The target is a bacterial Rrf2 family transcriptional regulator.

Target sequence: MKLSLKVEYALRVLAQLGRYHGGPQLAHIEDLAEAEDVPSNYLVQILNELRNGGVITSRRGKQGGYALTNEPEAVSLFDVMRVIDPGLFANEPSRAGQSGSLVAEALNKIGASFEERAKEISIRDLMPRDAGPMYYI

Starting binder sequence: SSEGISEKEYKKLSKKEAKKLVKEGDKFLKENKNAEPSDEIFEKLDELMDSLWTLADVLDADWIYKKDDELIKLDKELKAKQ

All structures and binding outcomes described here are computational predictions, and none has been measured.

The first variant carries E3S, in a binder loop where Glu3 rests against the target's Tyr42. Predicted binding is essentially unchanged, so the starting design remains the incumbent, the design each new variant has to beat. Ser3 makes no consistent contact with the target, which suggests that the contact with Tyr42 contributes little.

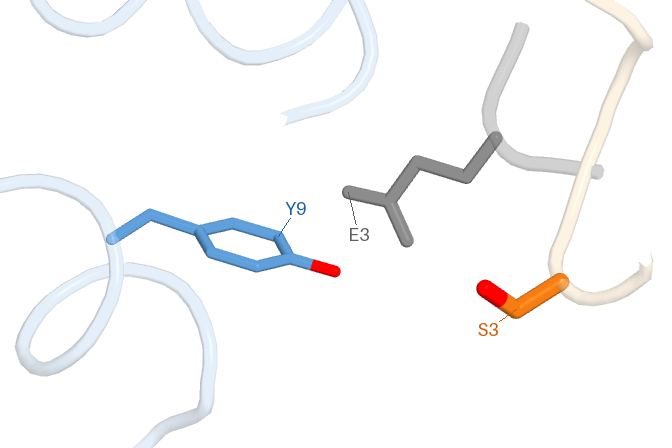
E3S near target Tyr9, with the old binder laid onto the new pose, the old side chain in gray, the new one in orange and the target in blue. Dashes in these pictures mark polar contacts in a single prediction; some don't hold up in repeat predictions, and the text doesn't count them.

W53Y changes the binder's second helix, where Trp53 lies against the target's Ser58, Arg59, Arg60, Gly61, Gly65 and Tyr66 and hydrogen-bonds to the Gly61 backbone. This swap is expected to hurt badly. The variant cannot be placed on the target with confidence, so its contacts are unknown. Tyrosine is also aromatic, but its smaller ring probably cannot cover the same surface while donating the same hydrogen bond.

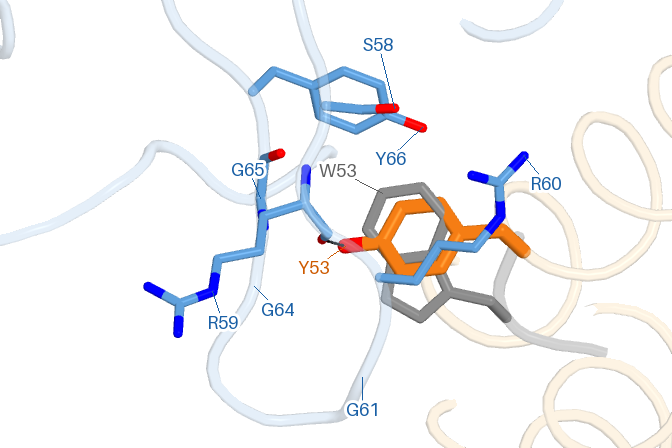
W53Y beside target Ser58 to Gly61 and Gly64 to Tyr66.

In the loop after that helix, D60G replaces the binder's Asp60, which sits close to the similarly charged Glu30 of the target. The variant is a better predicted binder and becomes the incumbent. Gly60 only grazes Glu30. Nearby, binder Asp57 gains a hydrogen bond to target His28 and a backbone-to-backbone bond with Glu30, and binder Asp62 settles against target Lys62. Relieving the repulsion between negative charges plausibly lets this whole stretch sit closer.

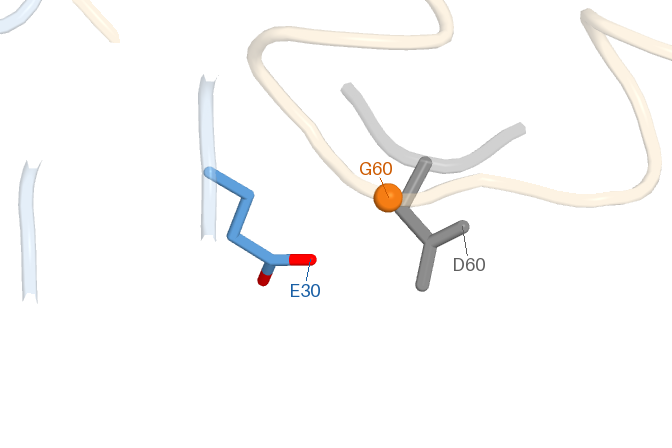
D60G next to target Glu30.

V58W alters the second helix where binder Val58 meets the target's Ile29. The result is a far poorer predicted binder, and valine stays. No reliable bound arrangement emerges. A likely explanation is that valine already fills the space beside Ile29, leaving no room for a large, rigid indole ring, however hydrophobic it is.

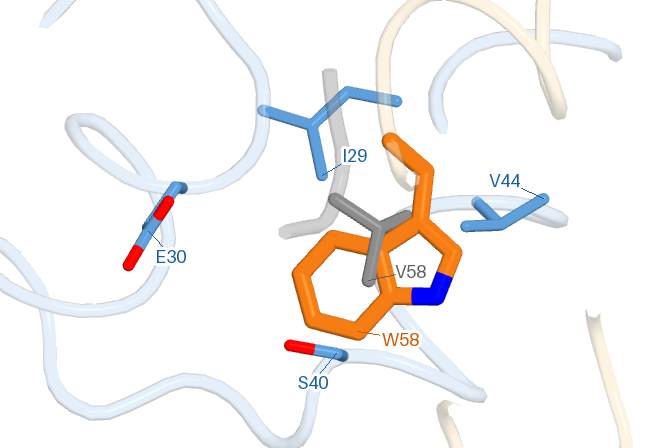
V58W with target Ile29, Glu30, Ser40 and Val44.

One position earlier comes D57Q. The binder's Asp57 lies against target His28 and Ile29, hydrogen-bonds to His28 and the Ile29 backbone, and pairs its own backbone with that of Glu30. The swap is expected to help and is carried forward. Gln57 keeps the packing and the bond to Ile29, though the other hydrogen bonds are absent from this model. Elsewhere, binder Met49 comes to rest against target Arg60, while binder Asp62 loses its packing with Lys62. A longer, neutral side chain may be more comfortable near the acidic Glu30.

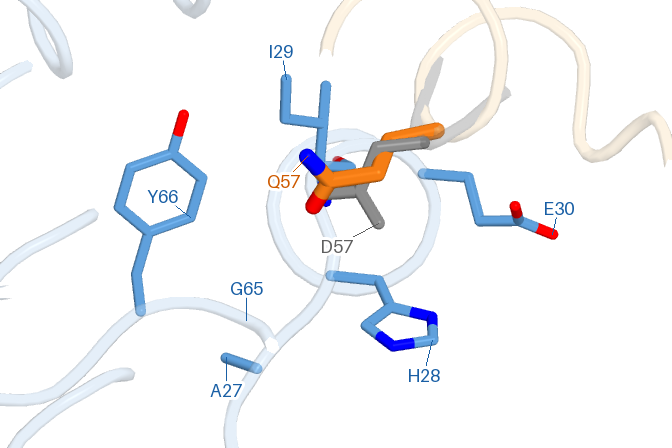
D57Q among target Ala27 to Glu30, Gly65 and Tyr66.

E7F moves to the binder's first helix, where Glu7 sits against target Ser40 and hydrogen-bonds to both its side chain and its backbone. Predicted binding falls sharply, and the incumbent stands. The variant has no dependable position on the target. Phenylalanine's side chain cannot make those hydrogen bonds, so the swap probably removes a polar anchor while adding awkward bulk.

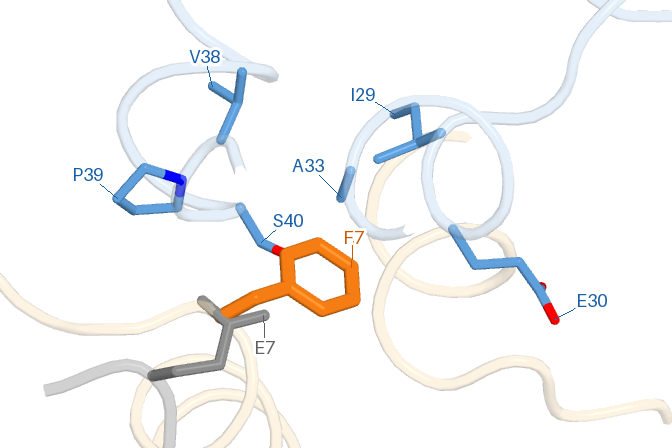
E7F, with the variant laid onto the earlier design's pose, near target Ile29, Glu30, Pro39 and Ser40.

With W53N, a small amide replaces the binder tryptophan that spans target Ser58 to Gly61, Gly65 and Tyr66. This variant is a much poorer predicted binder. Asn53 still hydrogen-bonds to the Gly61 backbone, but its packing shrinks to Arg60 alone. Since the bond survives, the ring's broad coverage seems to be a large part of what tryptophan offers.

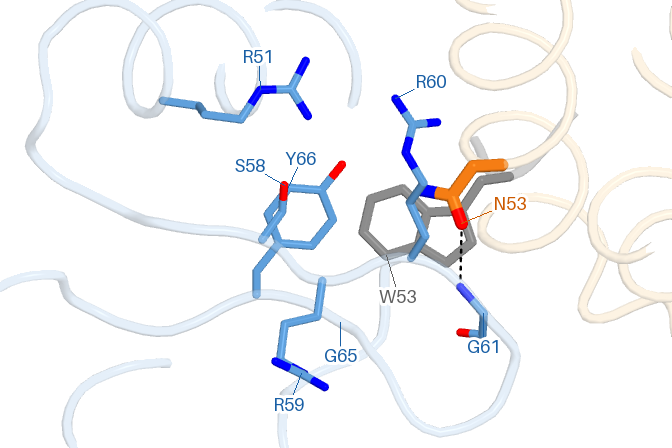
W53N with target Arg51, Ser58 to Gly61, Gly65 and Tyr66.

W53Q puts a longer amide in place of the same tryptophan, over the same patch around target Gly61. It is expected to hurt, though less severely, and Trp53 is retained. Gln53 lies against Arg60 and Gly61 and keeps the hydrogen bond to the Gly61 backbone. Binder Asp46 also gains a salt bridge to Arg60, and the backbone of binder Gly60 bonds to target Glu30. Glutamine's extra reach may recover part of the ring's coverage, but only part.

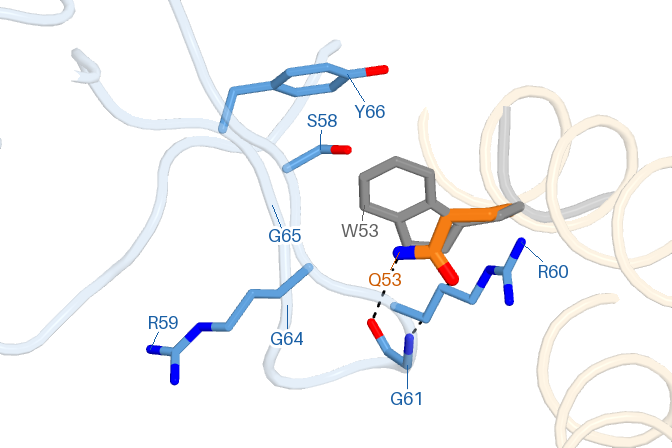
W53Q against target Ser58 to Gly61 and Gly64 to Tyr66.

Q57N shortens the binder glutamine that rests on target His28 and Ile29 and bonds to the Ile29 backbone. The shorter version is a poorer predicted binder and is set aside. Asn57 preserves those contacts and even shows a backbone-to-backbone bond with Glu30, so the contacts do not explain the loss. Neutrality alone is apparently not enough, and glutamine's length may allow a less strained fit.

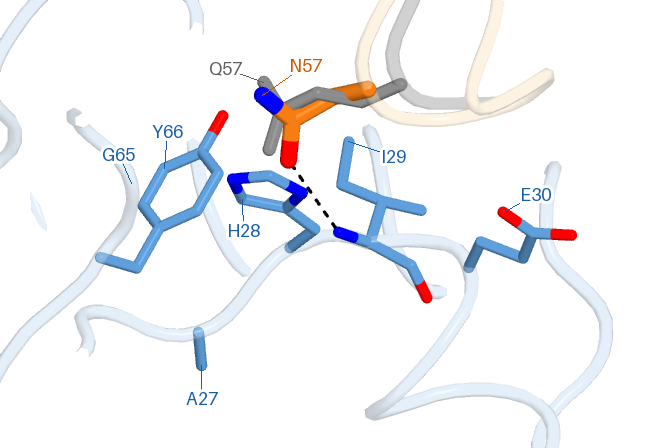
Q57N near target Ala27 to Glu30, Gly65 and Tyr66.

D50E lengthens an acidic side chain on the binder's second helix. Asp50 forms a salt bridge with target Arg60 in the incumbent, having paired with Arg51 in the starting design. The swap is expected to help, and this variant takes over as incumbent. Glu50 bridges to Arg51, while binder Ile72 loses its contact with Arg60. The charge is the same, so the benefit probably comes from the added reach and flexibility for meeting an arginine.

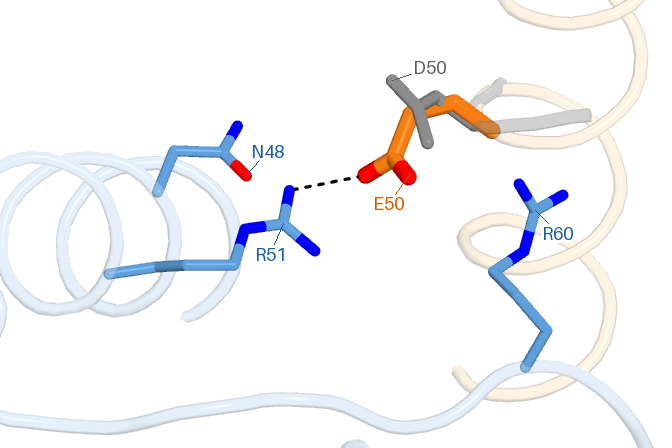
D50E with target Asn48, Arg51 and Arg60.

Near the binder's amino terminus, S2N replaces a loop serine that has no regular contact with the target. It is expected to make no real difference and is not kept. Asn2 does lean on target Asn41 and forms a backbone hydrogen bond with it. The cost of pinning down a flexible chain end may cancel whatever those contacts provide.

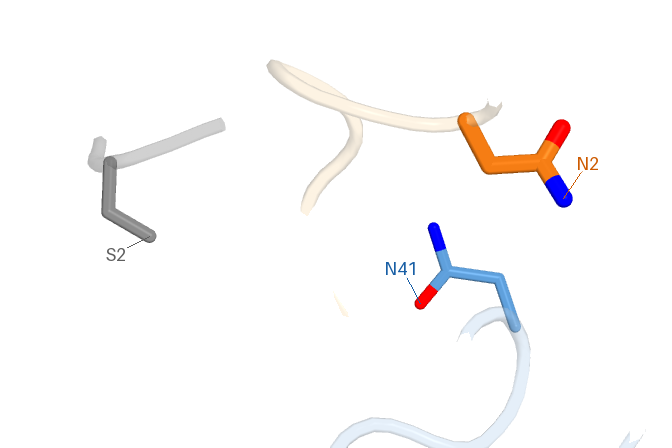
S2N beside target Asn41, with the old binder laid onto the new pose.

W53L puts a branched hydrophobic side chain where binder Trp53 covers the target's strands and loop around Gly61 and Gly65. The expected harm is large, and no trustworthy placement is found for the variant. Leucine has neither a flat ring nor a side-chain hydrogen-bond donor. Taken with tyrosine, asparagine and glutamine, it suggests that this patch favors tryptophan's particular combination of size, shape and polarity.

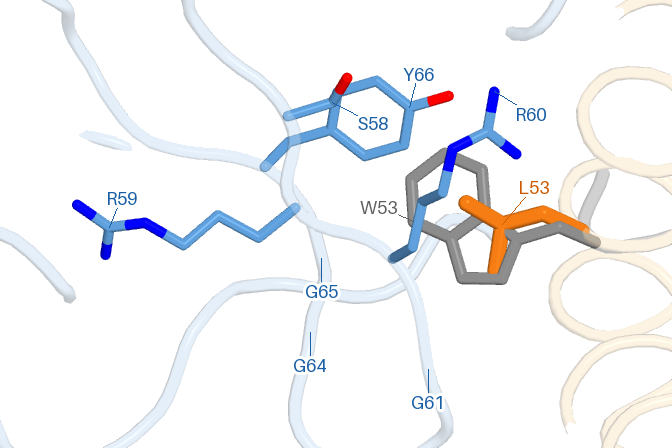
W53L with target Ser58 to Gly61 and Gly64 to Tyr66.

Q57D restores the binder's original aspartate. In the current incumbent, Gln57 contacts target His28 and Ile29, bonds to the Ile29 backbone and also shows the backbone pairing with Glu30. The reversal gives a poorer predicted binder, so glutamine stays. Asp57 retains all of this and adds a hydrogen bond to His28, a reminder that an extra bond need not mean a better design. Both shorter residues trail glutamine, which points to length, with charge near Glu30 a possible further cost.

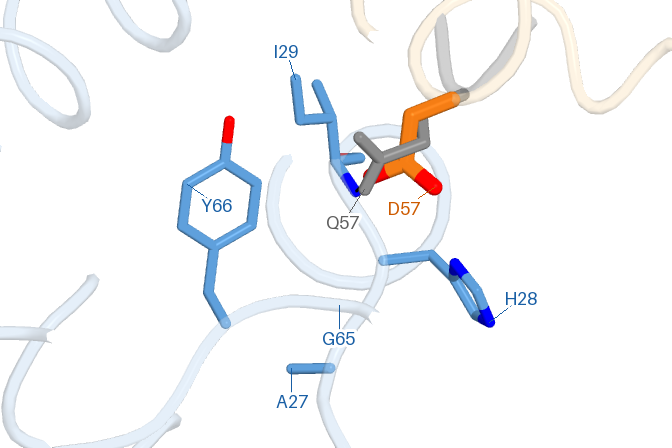
Q57D beside target Ala27, His28, Ile29, Gly65 and Tyr66.

G60L adds a side chain at the binder's loop glycine, which only brushes target Glu30. This swap is expected to hurt greatly, and the model settles on no convincing complex. Leucine is uncharged, so avoiding repulsion is unlikely to be the whole story at this position. Glycine may also suit the turn between helices, because it takes little space and adopts backbone angles that are difficult for leucine.

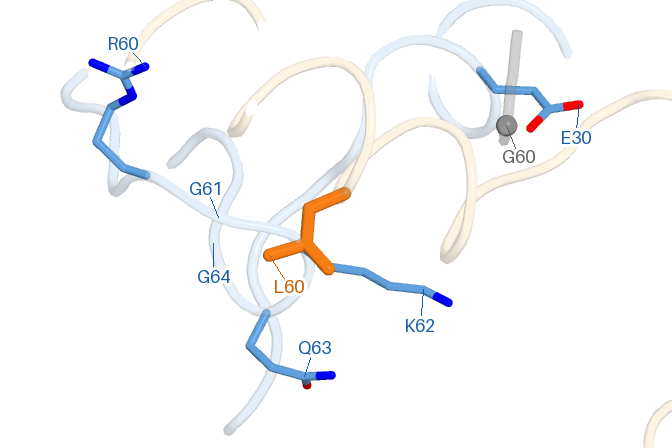
G60L, with the variant laid onto the earlier design's pose, near target Glu30 and Arg60 to Gly64.

E50R reverses the charge of binder Glu50, the salt-bridge partner of target Arg51. A far poorer predicted binder results, and glutamate is retained. The bridge disappears, and Arg50 makes only glancing contact with target Arg60. A positive side chain facing these arginines most likely turns attraction into repulsion.

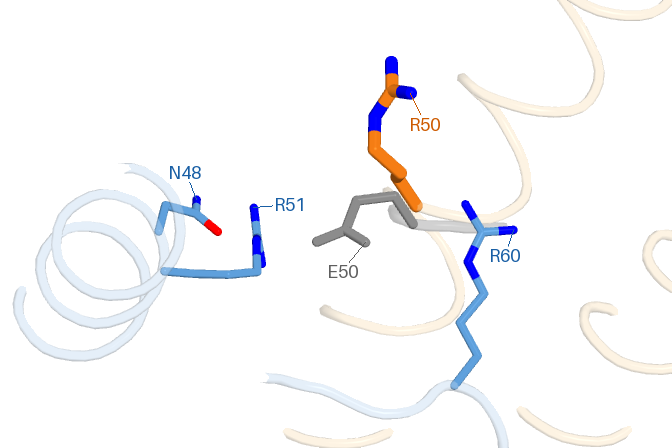
E50R among target Asn48, Arg51 and Arg60.

At the end of the binder's second helix, L59S replaces a leucine that has only marginal contact with target Glu30. The swap is expected to hurt a great deal and is dropped. Ser59 is just as marginal, and binder Lys11 even gains a salt bridge to Glu30, so the interface contacts do not account for the result. Leu59 may instead support the binder's own hydrophobic core, holding its neighbors Gln57 and Val58 in position.

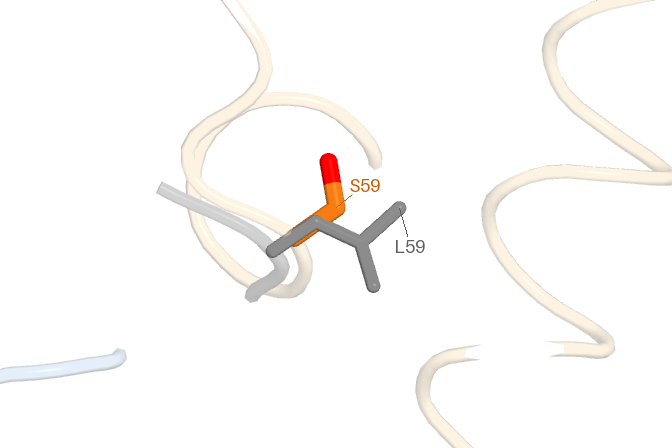
L59S, with no target residue close enough to be drawn.

D68E lengthens Asp68 on the binder's third helix, a residue that scarcely reaches target Gly61. The variant is a better predicted binder and replaces the incumbent. Glu68 hydrogen-bonds to the Gly61 backbone, and binder Asp46 gains a backbone hydrogen bond to target Arg60. The extra methylene group appears to bring the carboxylate within bonding distance of the same target loop that Trp53 engages.

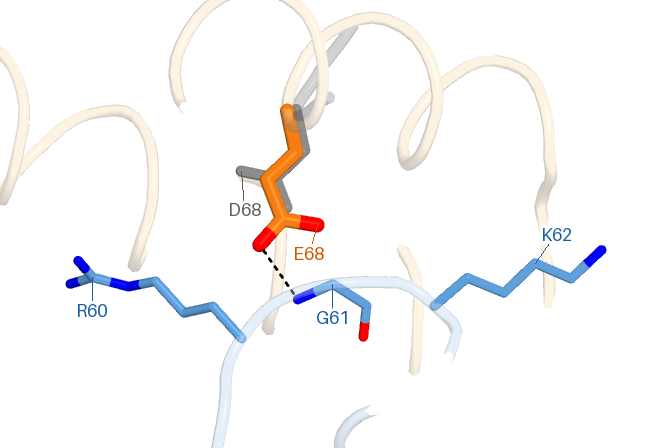
D68E next to target Arg60, Gly61 and Lys62.

This variant is the best design overall. It combines D60G, D57Q, D50E and D68E, has a confidently modelled interface, and is a far better predicted binder than the starting design.

Final binder sequence: SSEGISEKEYKKLSKKEAKKLVKEGDKFLKENKNAEPSDEIFEKLDELMESLWTLAQVLGADWIYKKEDELIKLDKELKAKQ

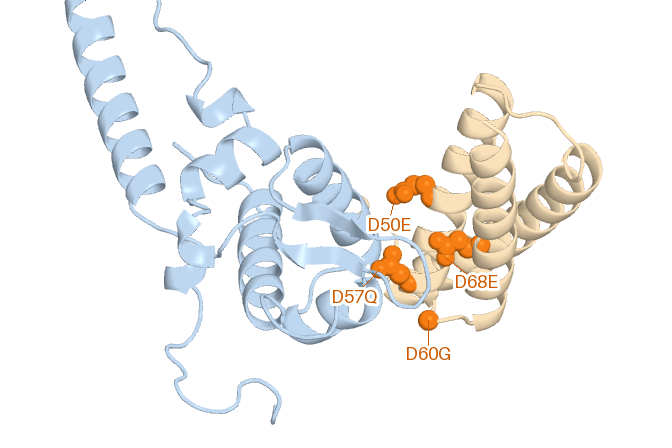
The whole final complex, with the target in pale blue, the binder in pale orange and the side chains that differ from the start as orange spheres.

Against this target, the predictions favor an interface built around the binder's second helix. Position 53 calls for tryptophan, spread across target Ser58 to Gly61, Gly65 and Tyr66 and bonded to the Gly61 backbone, and every smaller replacement tried is expected to hurt. Position 57 does better with glutamine than with aspartate or asparagine against target His28 and Ile29, and position 58 with compact valine than with tryptophan. Binder Met49, Thr54, Tyr10 and Tyr65 add packing around these sites, although no swap tests them.

The predictions also favor acidic side chains that can reach their partners. In the final model, binder Glu50 bridges to both Arg51 and Arg60 of the target, Glu68 bonds to the target's Gly61 backbone, and Glu7 holds target Ser40. The untested binder residues Asp46 and Asp62 pair with target Arg60 and Lys62, respectively. Beside target Glu30, however, the preferred residue at binder position 60 is glycine, with leucine kept at 59, probably for the sake of the fold.

The changes the predictions discourage are a positive charge at binder position 50, an acid or a bulky side chain at 60, a large aromatic ring at 7 or 58, and a small polar residue at 59. Contacts gained or lost at positions 2 and 3 are expected to matter little.